A binder at this site has to satisfy a chemically mixed surface, where acidic side chains, histidine and tryptophan rings, a short loop and one face of a helix lie close together. Any polar group it covers gives up water and needs a partner in return. The target is the HicB-like antitoxin domain-containing protein of a toxin-antitoxin system from Candidatus Curtissbacteria, and the binder is a nanobody. All the structures and binding effects described here come from prediction, with nothing measured at the bench.

Target sequence: MKFVSDQYTFRVIFESDEGGYHAYVPVLVGCHTWGKTLEEVRENIREAIKSHVGSLIKDGQKVPAEIGFEGLEIFSANELQSPRA

Starting nanobody: QVQLQESGGGLVQAGGSLRLSCATSTHLSSGWFMAWFRQAPGKEREFVAVLDWSGRSADYANSVKNRFTISRDNAKNTVYLQMNSLKPEDTAVYYCAATNSPLSLALDSTYDNWGQGTQVTVSS

Predicted starting complex, target first:
């Protein structure tokens, strides 16, 4: 059986901005938006992605895919100091 | 209504540099984005670069990345496009645009406010 993905996955970066929030999609060049609240900017970036990807598909252009995984590595200050054996 | 006026276009040899300016009629604040688009003869207008109102977040079309830099001077209500290492394929009319719409900033249809354009010609 052959697996075929019918989902598109995009990493979104959210940054607090004076007076609101900025969001963008690194693999979609120019896919940026802004919102006054986190809820608003989350809604706005979904609309920006739809318009961006919709235009790519309409124009017969390739939709960029995320490659690999991302994670968070968390260290305490104690872990980053030289241990005493 | 935001009025935009480009300047700084001209003729330059390949490998050269130009700086374009876009003056806005009013100060653009949070939620606004300023962008440059370009249109070569016989082609559709294409995204070049975008900058948020704060000047901290920029993005670039792959064809110009690492050669062009978008920036702003809030004291003068001006956005700049520094174009280095110019190529003949950069020849186009360059347009400044502005929006506070939530849609993708790579699409010219997102923008309601446009300048008249400035010609950049890069000779080989």
């Amino acid at each position: 059986m052959k697996f075929v993905s019918d989902q598109y996955t995009f990493r979104v970066i959210f940054e607090s901005d004076e007076g609101g929030y900025h969001a963008y999609v690194p693999v979609l060049v120019g896919c940026h938006t802004w919102g006054k609240t986190l809820e608003e900017v989350r809604e706005n970036i979904r609309e920006a992605i739809k318009s961006h990807v919709g235009s790519l598909i309409k124009d017969g252009q390739k939709v960029p895919a995320e490659i690999g995984f991302e994670g968070l590595e968390i260290f305490s200050a104690n872990e980053l100091q030289s241990p005493r054996a | 209504q935001v009025q935009l006026q480009e300047s700084g276009g001209g003729l330059v040899q390949a490998g050269g540099s130009l700086r374009l300016s876009c003056a806005t009629s009013t100060h653009l604040s949070s939620g606004w984005f300023m962008a440059w688009f370009r249109q070569a003869p016989g082609k559709e207008r294409e995204f070049v670069a975008v900058l948020d109102w704060s000047g901290r977040s920029a993005d670039y079309a792959n064809s110009v990345k690492n050669r062009f830099t978008i920036s702003r001077d809030n004291a003068k209500n001006t956005v700049y496009l520094q174009m280095n290492s110019l190529k003949p394929e950069d020849t186009a009319v360059y347009y400044c645009a502005a929006t506070n719409s939530p849609l993708s900033l790579a699409l010219d249809s997102t923008y309601d406010n446009w300048g008249q354009g400035t010609q950049v010609t890069v000779s080989s």

Numbering is sequential along each chain, not by an antibody scheme. Mutations are always in the binder, and each candidate is compared with the template, the best design so far.

If we introduce p.Ala58Thr in CDR2, we see tighter predicted binding. Alanine makes no steady contact, and threonine only grazes the target's His32. So light a touch hardly explains the gain, but this candidate becomes the template.

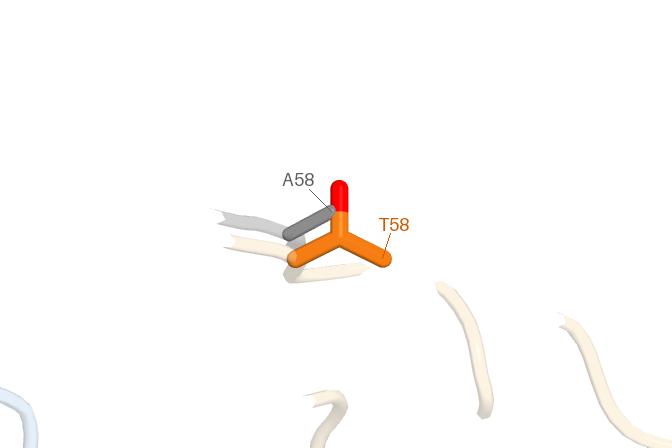
Close-up of p.Ala58Thr with no target residue near enough to draw; throughout the close-ups, old side chains are gray, new ones orange and target residues blue. In every panel, a dashed line is a polar contact in that particular model; a bond that most other predictions lack is treated as absent in the text.

The model says p.Pro102Arg, in CDR3, weakens the interface. Proline rests on the target's Asn44 and makes a backbone hydrogen bond with its Ala48. Arginine keeps Asn44 and reaches Glu47, but forms no salt bridge. The backbone bond disappears, as does the packing of binder Leu103 on Glu47, which probably outweighs the new contact.

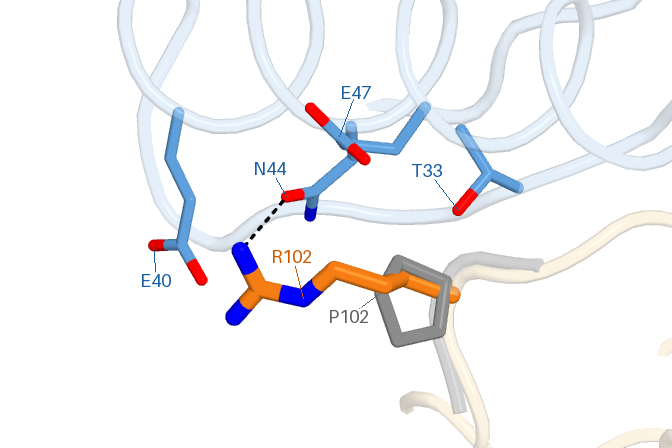
Close-up of p.Pro102Arg with target Thr33, Glu40, Asn44 and Glu47.

In CDR1, p.Gly31Trp renders the modelled binder far less sticky. Glycine brushes the target's Trp34, whereas the new indole finds no steady partner. Binder Ser30 loses Trp34, and Pro102 trades its bond with target Ala48 for one to Thr33, suggesting that the bulk disturbs both loops.

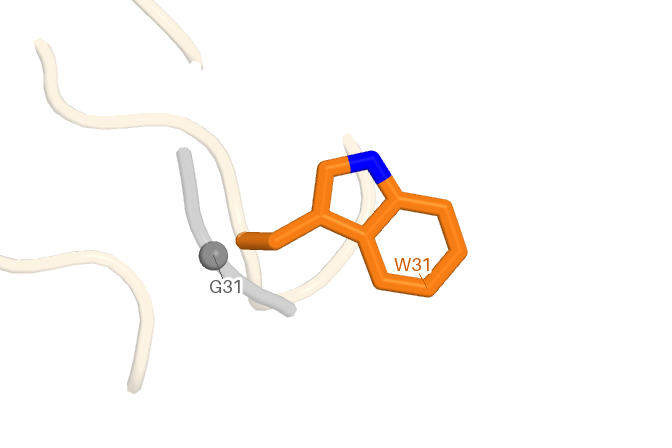
Close-up of p.Gly31Trp, with the old binder laid onto the new pose and no target residue near enough to draw.

After p.Phe33Tyr/p.Ser57Ile/p.Leu105Ser, the binder shows a large loss in predicted affinity. In the template, Phe33 sits against target His22, His32, Thr33 and Trp34, Ser57 hydrogen-bonds to His22, and Leu105 covers His32. The candidate cannot be placed with confidence, so we cannot apportion the loss.

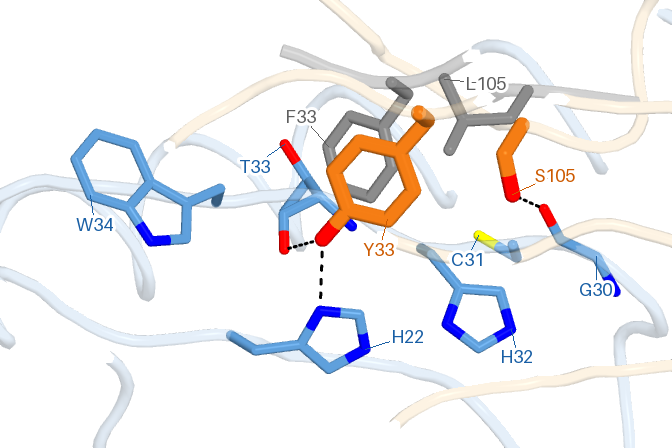
Close-up of p.Phe33Tyr/p.Leu105Ser with target His22, Gly30, Cys31, His32, Thr33 and Trp34.

As a result of p.Leu105Ile/p.Ala106Thr/p.Leu107Arg, much of the computed affinity is lost. Binder residues 105 and 106 normally pair their backbone with target Gly30, while Leu107 lies on helix residues Ser51 and Ser55. Two β-branched residues and a new charge may distort this stretch, though there is no reliable pose to inspect.

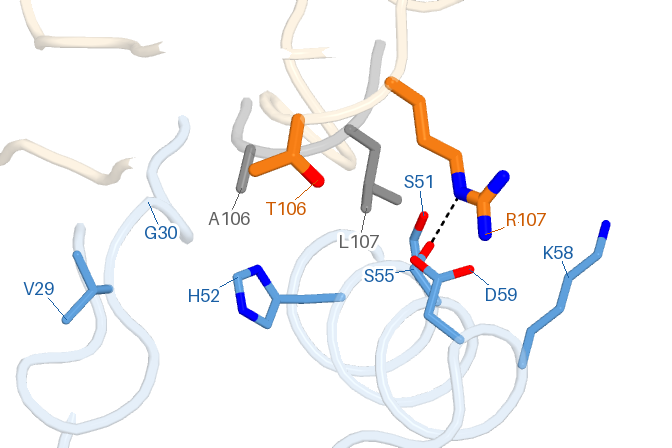
Close-up of p.Ala106Thr/p.Leu107Arg with target residues including Val29, Gly30, Ser51, His52 and Ser55.

With p.Ser30Lys/p.Gly31Arg/p.Leu103Phe, we see much looser predicted binding. Two long cations replace small residues beside the target's Trp34, and a ring replaces the leucine lying on its Glu47 and Ser51. Crowding is plausible, but the binder's position is too uncertain to tell.

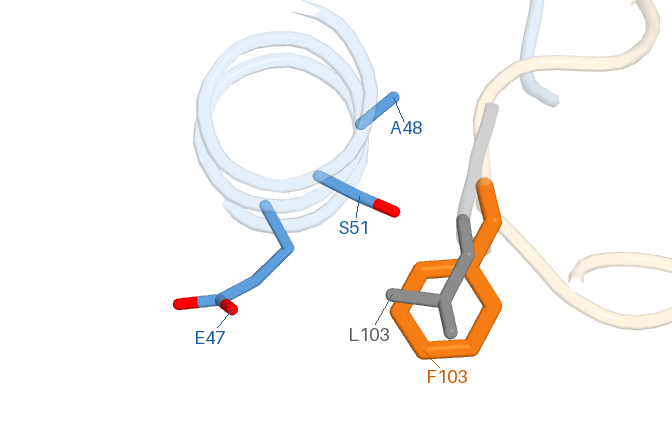
Close-up of p.Leu103Phe with target Glu47, Ala48 and Ser51.

The model says p.Ser57Tyr/p.Pro102Arg strengthens the interface. Serine reaches only the target's His22, while tyrosine packs against His22, Tyr24 and Glu15 and hydrogen-bonds to that glutamate. Arg102 again lies on target Asn44 and Glu47. Since it was unfavorable alone, the tyrosine is the likely source of the gain. Both mutations enter the template.

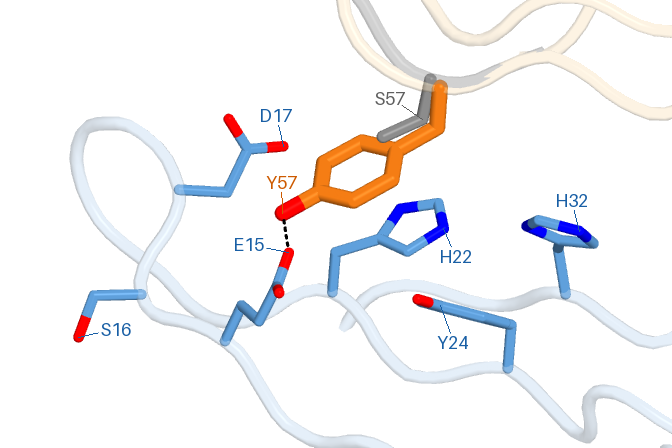
Close-up of p.Ser57Tyr with target Glu15, Ser16, Asp17, His22, Tyr24 and His32.

Introducing p.Ser30Asn/p.Leu105Phe makes the modelled binder much less sticky. Asn30 keeps the target's Trp34 and adds a hydrogen bond to its Glu18 backbone. Phe105, however, loses leucine's backbone bond with target Gly30 and only skims His32, which binder Asp59 also stops packing against. The ring may fit poorly here, although it is not tested alone.

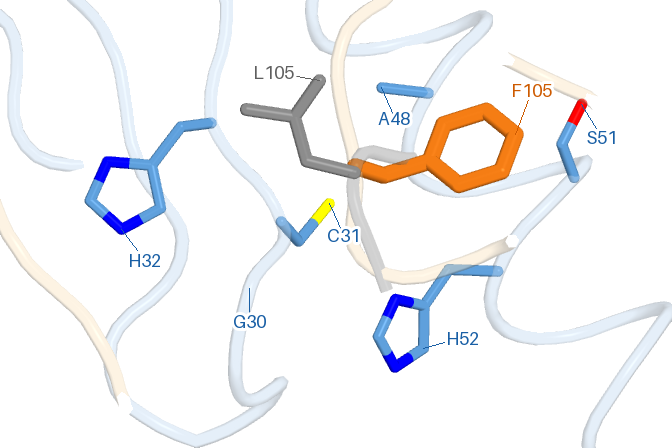
Close-up of p.Leu105Phe with target Gly30, Cys31, His32, Ala48, Ser51 and His52.

After p.Gly31Ile/p.Leu105Thr, predicted affinity falls below the template's. Ile31 holds nothing steadily, and Thr105 gives up both the backbone bond to target Gly30 and the packing on His32. Binder Trp32 takes over from Ser30 against target Trp34, and Asp52 and Leu107 pick up contacts, evidently without making up the difference.

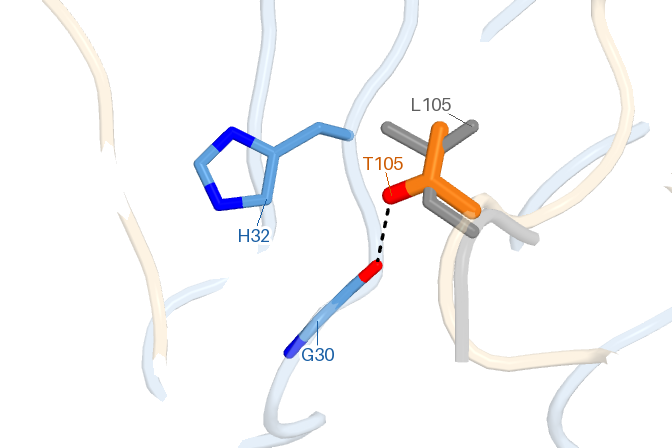
Close-up of p.Leu105Thr with target Gly30 and His32.

As a result of p.Arg56Gln/p.Tyr57Arg, computed affinity is essentially neither gained nor lost. Gln56 gives up the salt bridge to target Asp17. Arg57 loses tyrosine's contact with Tyr24, but forms salt bridges with Glu15 and Asp17 and bonds to the Ser16 backbone. Moving the charge along CDR2 looks like an even trade, and the template stays.

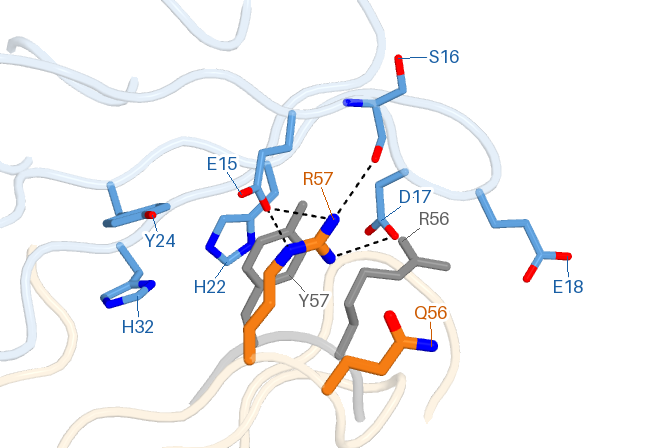
Close-up of p.Arg56Gln/p.Tyr57Arg with target residues including Glu15, Ser16, Asp17, His22 and Tyr24.

If we introduce p.Tyr57Arg/p.Arg102Pro/p.Leu105Lys, predicted binding tightens. Arg57 bridges target Glu15 and Asp17, this time with binder Arg56 retained. The restored Pro102 rests on target Asn44 and makes a backbone hydrogen bond to Thr33. Lys105 preserves leucine's contacts with Gly30 and His32 and adds a hydrogen bond to the His32 backbone, while binder Ser104 gains contacts with target Gly30 and Cys31. The credit cannot be divided here, and all three go into the template.

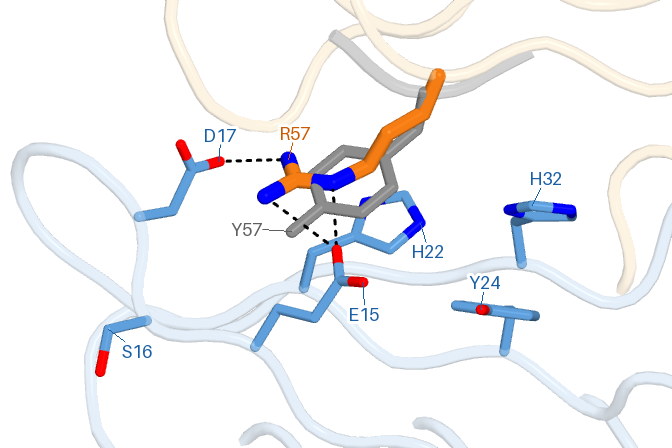
Close-up of p.Tyr57Arg with target Glu15, Ser16, Asp17, His22, Tyr24 and His32.

The model says p.Leu103Ile/p.Leu107Ser weakens the interface. Both leucines lie along the target helix. Ile103 keeps Ser51 but lets go of Glu47, and Ser107 leaves Ser51 and scarcely reaches Ser55. Leucine's nonpolar reach seems useful even against these polar residues.

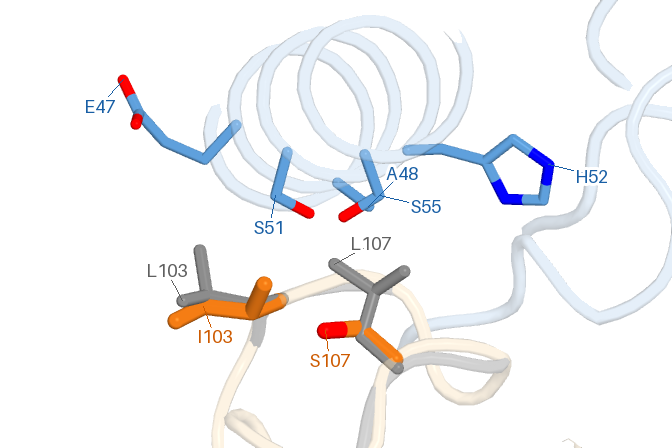
Close-up of p.Leu103Ile/p.Leu107Ser with target Glu47, Ala48, Ser51, His52 and Ser55.

The combination p.Val50Asn/p.Asp59Thr/p.Ser101Asn leaves the modelled binder far less sticky. Asn50 gains only glancing contacts, and position 101 has no steady partner before or after. Binder Asp59 hydrogen-bonds to target His32 and the Gly30 backbone and packs against Val29, whereas threonine merely rests on Gly30. Binder Ser104 loses its bond to Gly30 too. Removing the carboxylate is the likeliest cause, though it is not isolated.

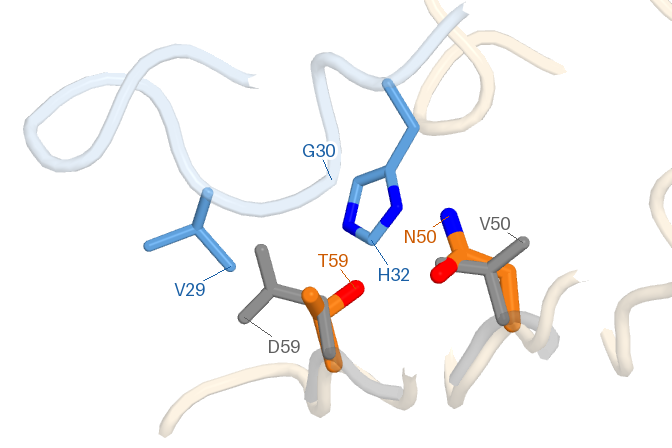
Close-up of p.Val50Asn/p.Asp59Thr with target Val29, Gly30 and His32.

After p.Lys105Ile, the binder shows a steep drop in predicted affinity. Isoleucine keeps the backbone pairing with target Gly30 and packs on His32, but lacks lysine's bond to the His32 backbone. Binder Leu103 and Ser104 also lose contacts with target Ser51, so branching near the main chain may shift CDR3 against the helix.

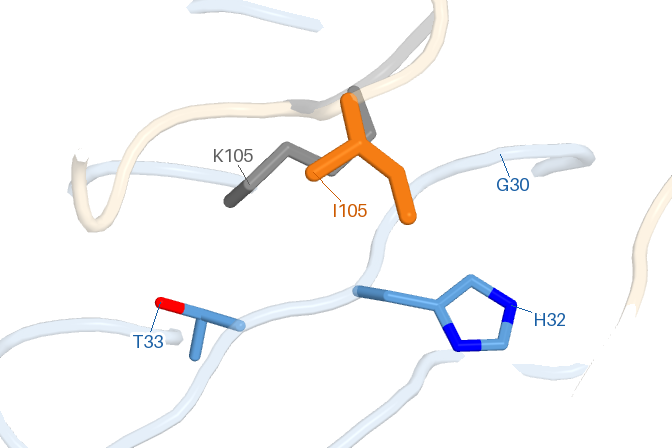
Close-up of p.Lys105Ile with target Gly30, His32 and Thr33.

As a result of p.Gly31Pro/p.Phe33Tyr/p.Trp53Arg, computed affinity falls sharply. The mutations stiffen CDR1, add a hydroxyl to a closely surrounded ring, and remove the tryptophan that hydrogen-bonds to target Asp17 and lies on Glu18. Arginine might seem suited to those acids, but no trustworthy pose emerges to show what it does.

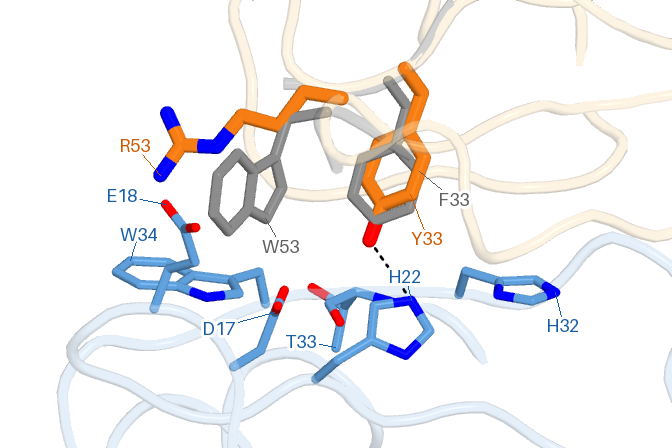
Close-up of p.Phe33Tyr/p.Trp53Arg with target Asp17, Glu18, His22, His32, Thr33 and Trp34.

If we introduce p.Gly31Met/p.Thr58Leu/p.Leu103Ile, we see far looser predicted binding. Gly31 and Thr58 touch the target only lightly, while Leu103 lies on its helix. The pose is uncertain, so contacts offer no explanation, though every candidate replacing binder Gly31 has fared worse than its template.

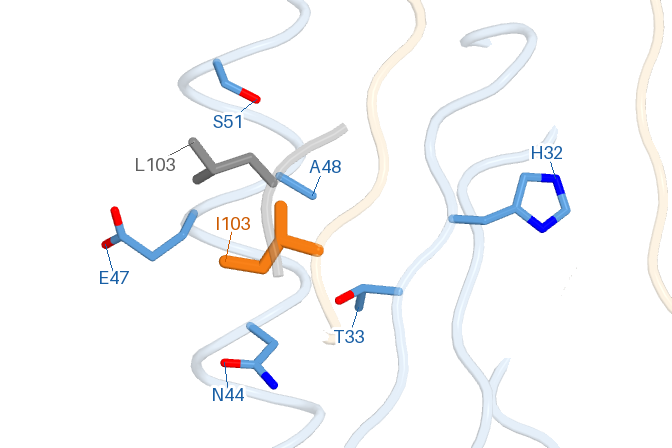
Close-up of p.Leu103Ile, laid onto the template's pose, with target residues including Asn44, Glu47, Ala48 and Ser51.

The model says p.Lys105Met weakens the interface. Methionine is unbranched like lysine and keeps the pairing with target Gly30 and the packing on His32, but loses the bond to the His32 backbone. The penalty is milder than with isoleucine, which suggests that both lysine's shape and its amino group matter.

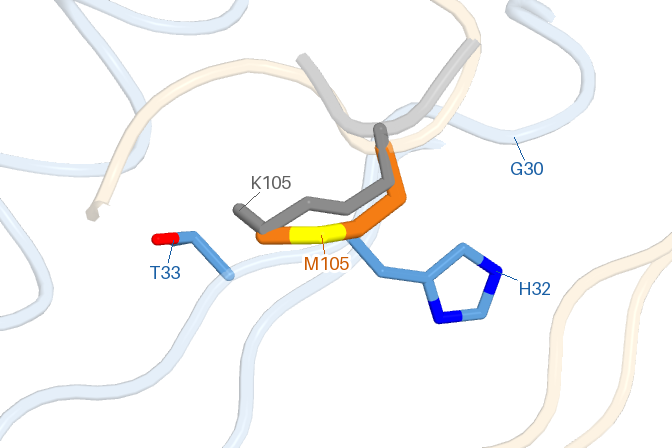
Close-up of p.Lys105Met with target Gly30, His32 and Thr33.

In the prediction, p.Arg57Tyr/p.Lys105Ala renders the binder much less sticky. Tyr57 regains target Tyr24 but exchanges the salt bridges to Glu15 and Asp17 for a hydrogen bond to Glu15. Ala105 pairs its backbone with both target Gly30 and His32, yet binder Asp59, Leu103 and Ser104 all shed contacts. Lost charge pairing and an underfilled position 105 may both contribute.

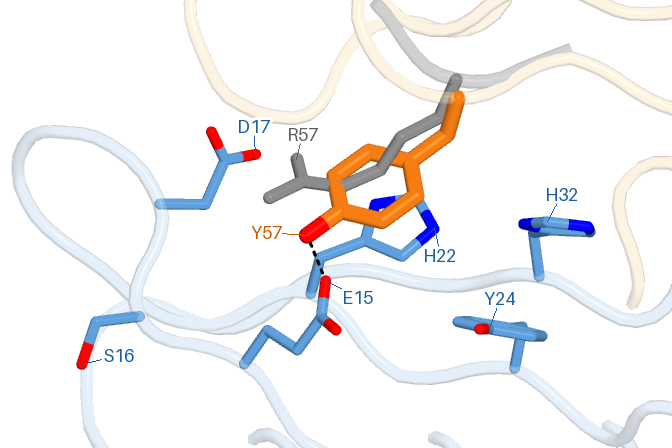
Close-up of p.Arg57Tyr with target Glu15, Ser16, Asp17, His22, Tyr24 and His32.

After p.Pro102Thr, predicted affinity is about level with the template's. Threonine reproduces proline's backbone bond to target Thr33 and its packing on Asn44, although binder Trp53 slips off Glu18. The proline ring appears dispensable, and the template is unchanged.

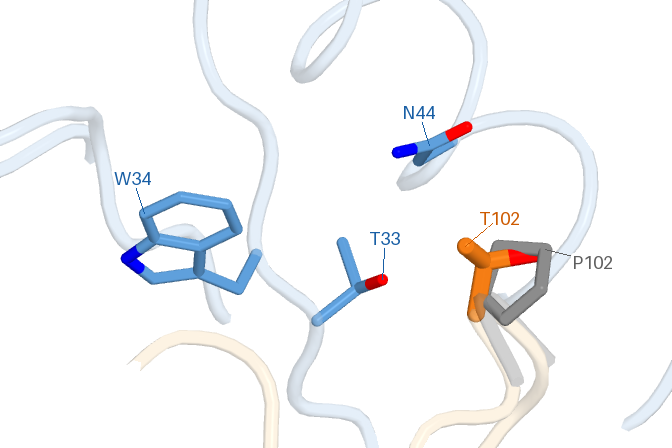
Close-up of p.Pro102Thr with target Thr33, Trp34 and Asn44.

The best design is therefore the starting nanobody with p.Ser57Arg/p.Ala58Thr/p.Leu105Lys. It is predicted to bind far better than the start, with a confidently modelled interface.

Final nanobody: QVQLQESGGGLVQAGGSLRLSCATSTHLSSGWFMAWFRQAPGKEREFVAVLDWSGRRTDYANSVKNRFTISRDNAKNTVYLQMNSLKPEDTAVYYCAATNSPLSKALDSTYDNWGQGTQVTVSS

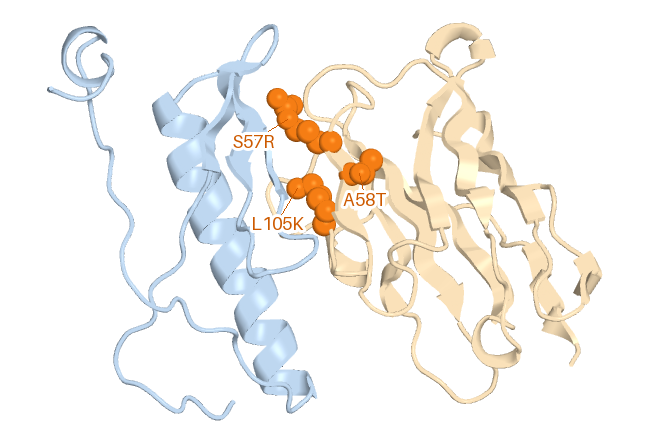
The whole final complex, with the target pale blue, the binder pale orange and side chains that differ from the start as orange spheres.

For this target, the predictions favor positive charge in CDR2, with Arg56 and Arg57 facing the target's Glu15 and Asp17 and Trp53 alongside. Around the target's Gly30 and His32 they favor hydrogen-bonding partners: binder Asp59, Ser104, the backbone of residues 105 and 106, and a long, unbranched, amino-tipped lysine at 105. Binder Phe33 covers the target's strands and Leu103 and Leu107 cover its helix, though these three were only ever changed alongside other mutations. Threonine is preferred to alanine at 58 for no clear structural reason, and a compact proline or threonine serves at 102.

The predictions argue against bulk at binder position 31, against β-branched, aromatic or very short side chains at 105, and against stripping the carboxylate from 59 or shortening the leucines on the helix. Above all, they favor side chains that add a polar partner while leaving CDR3 paired with the backbone of the target's loop.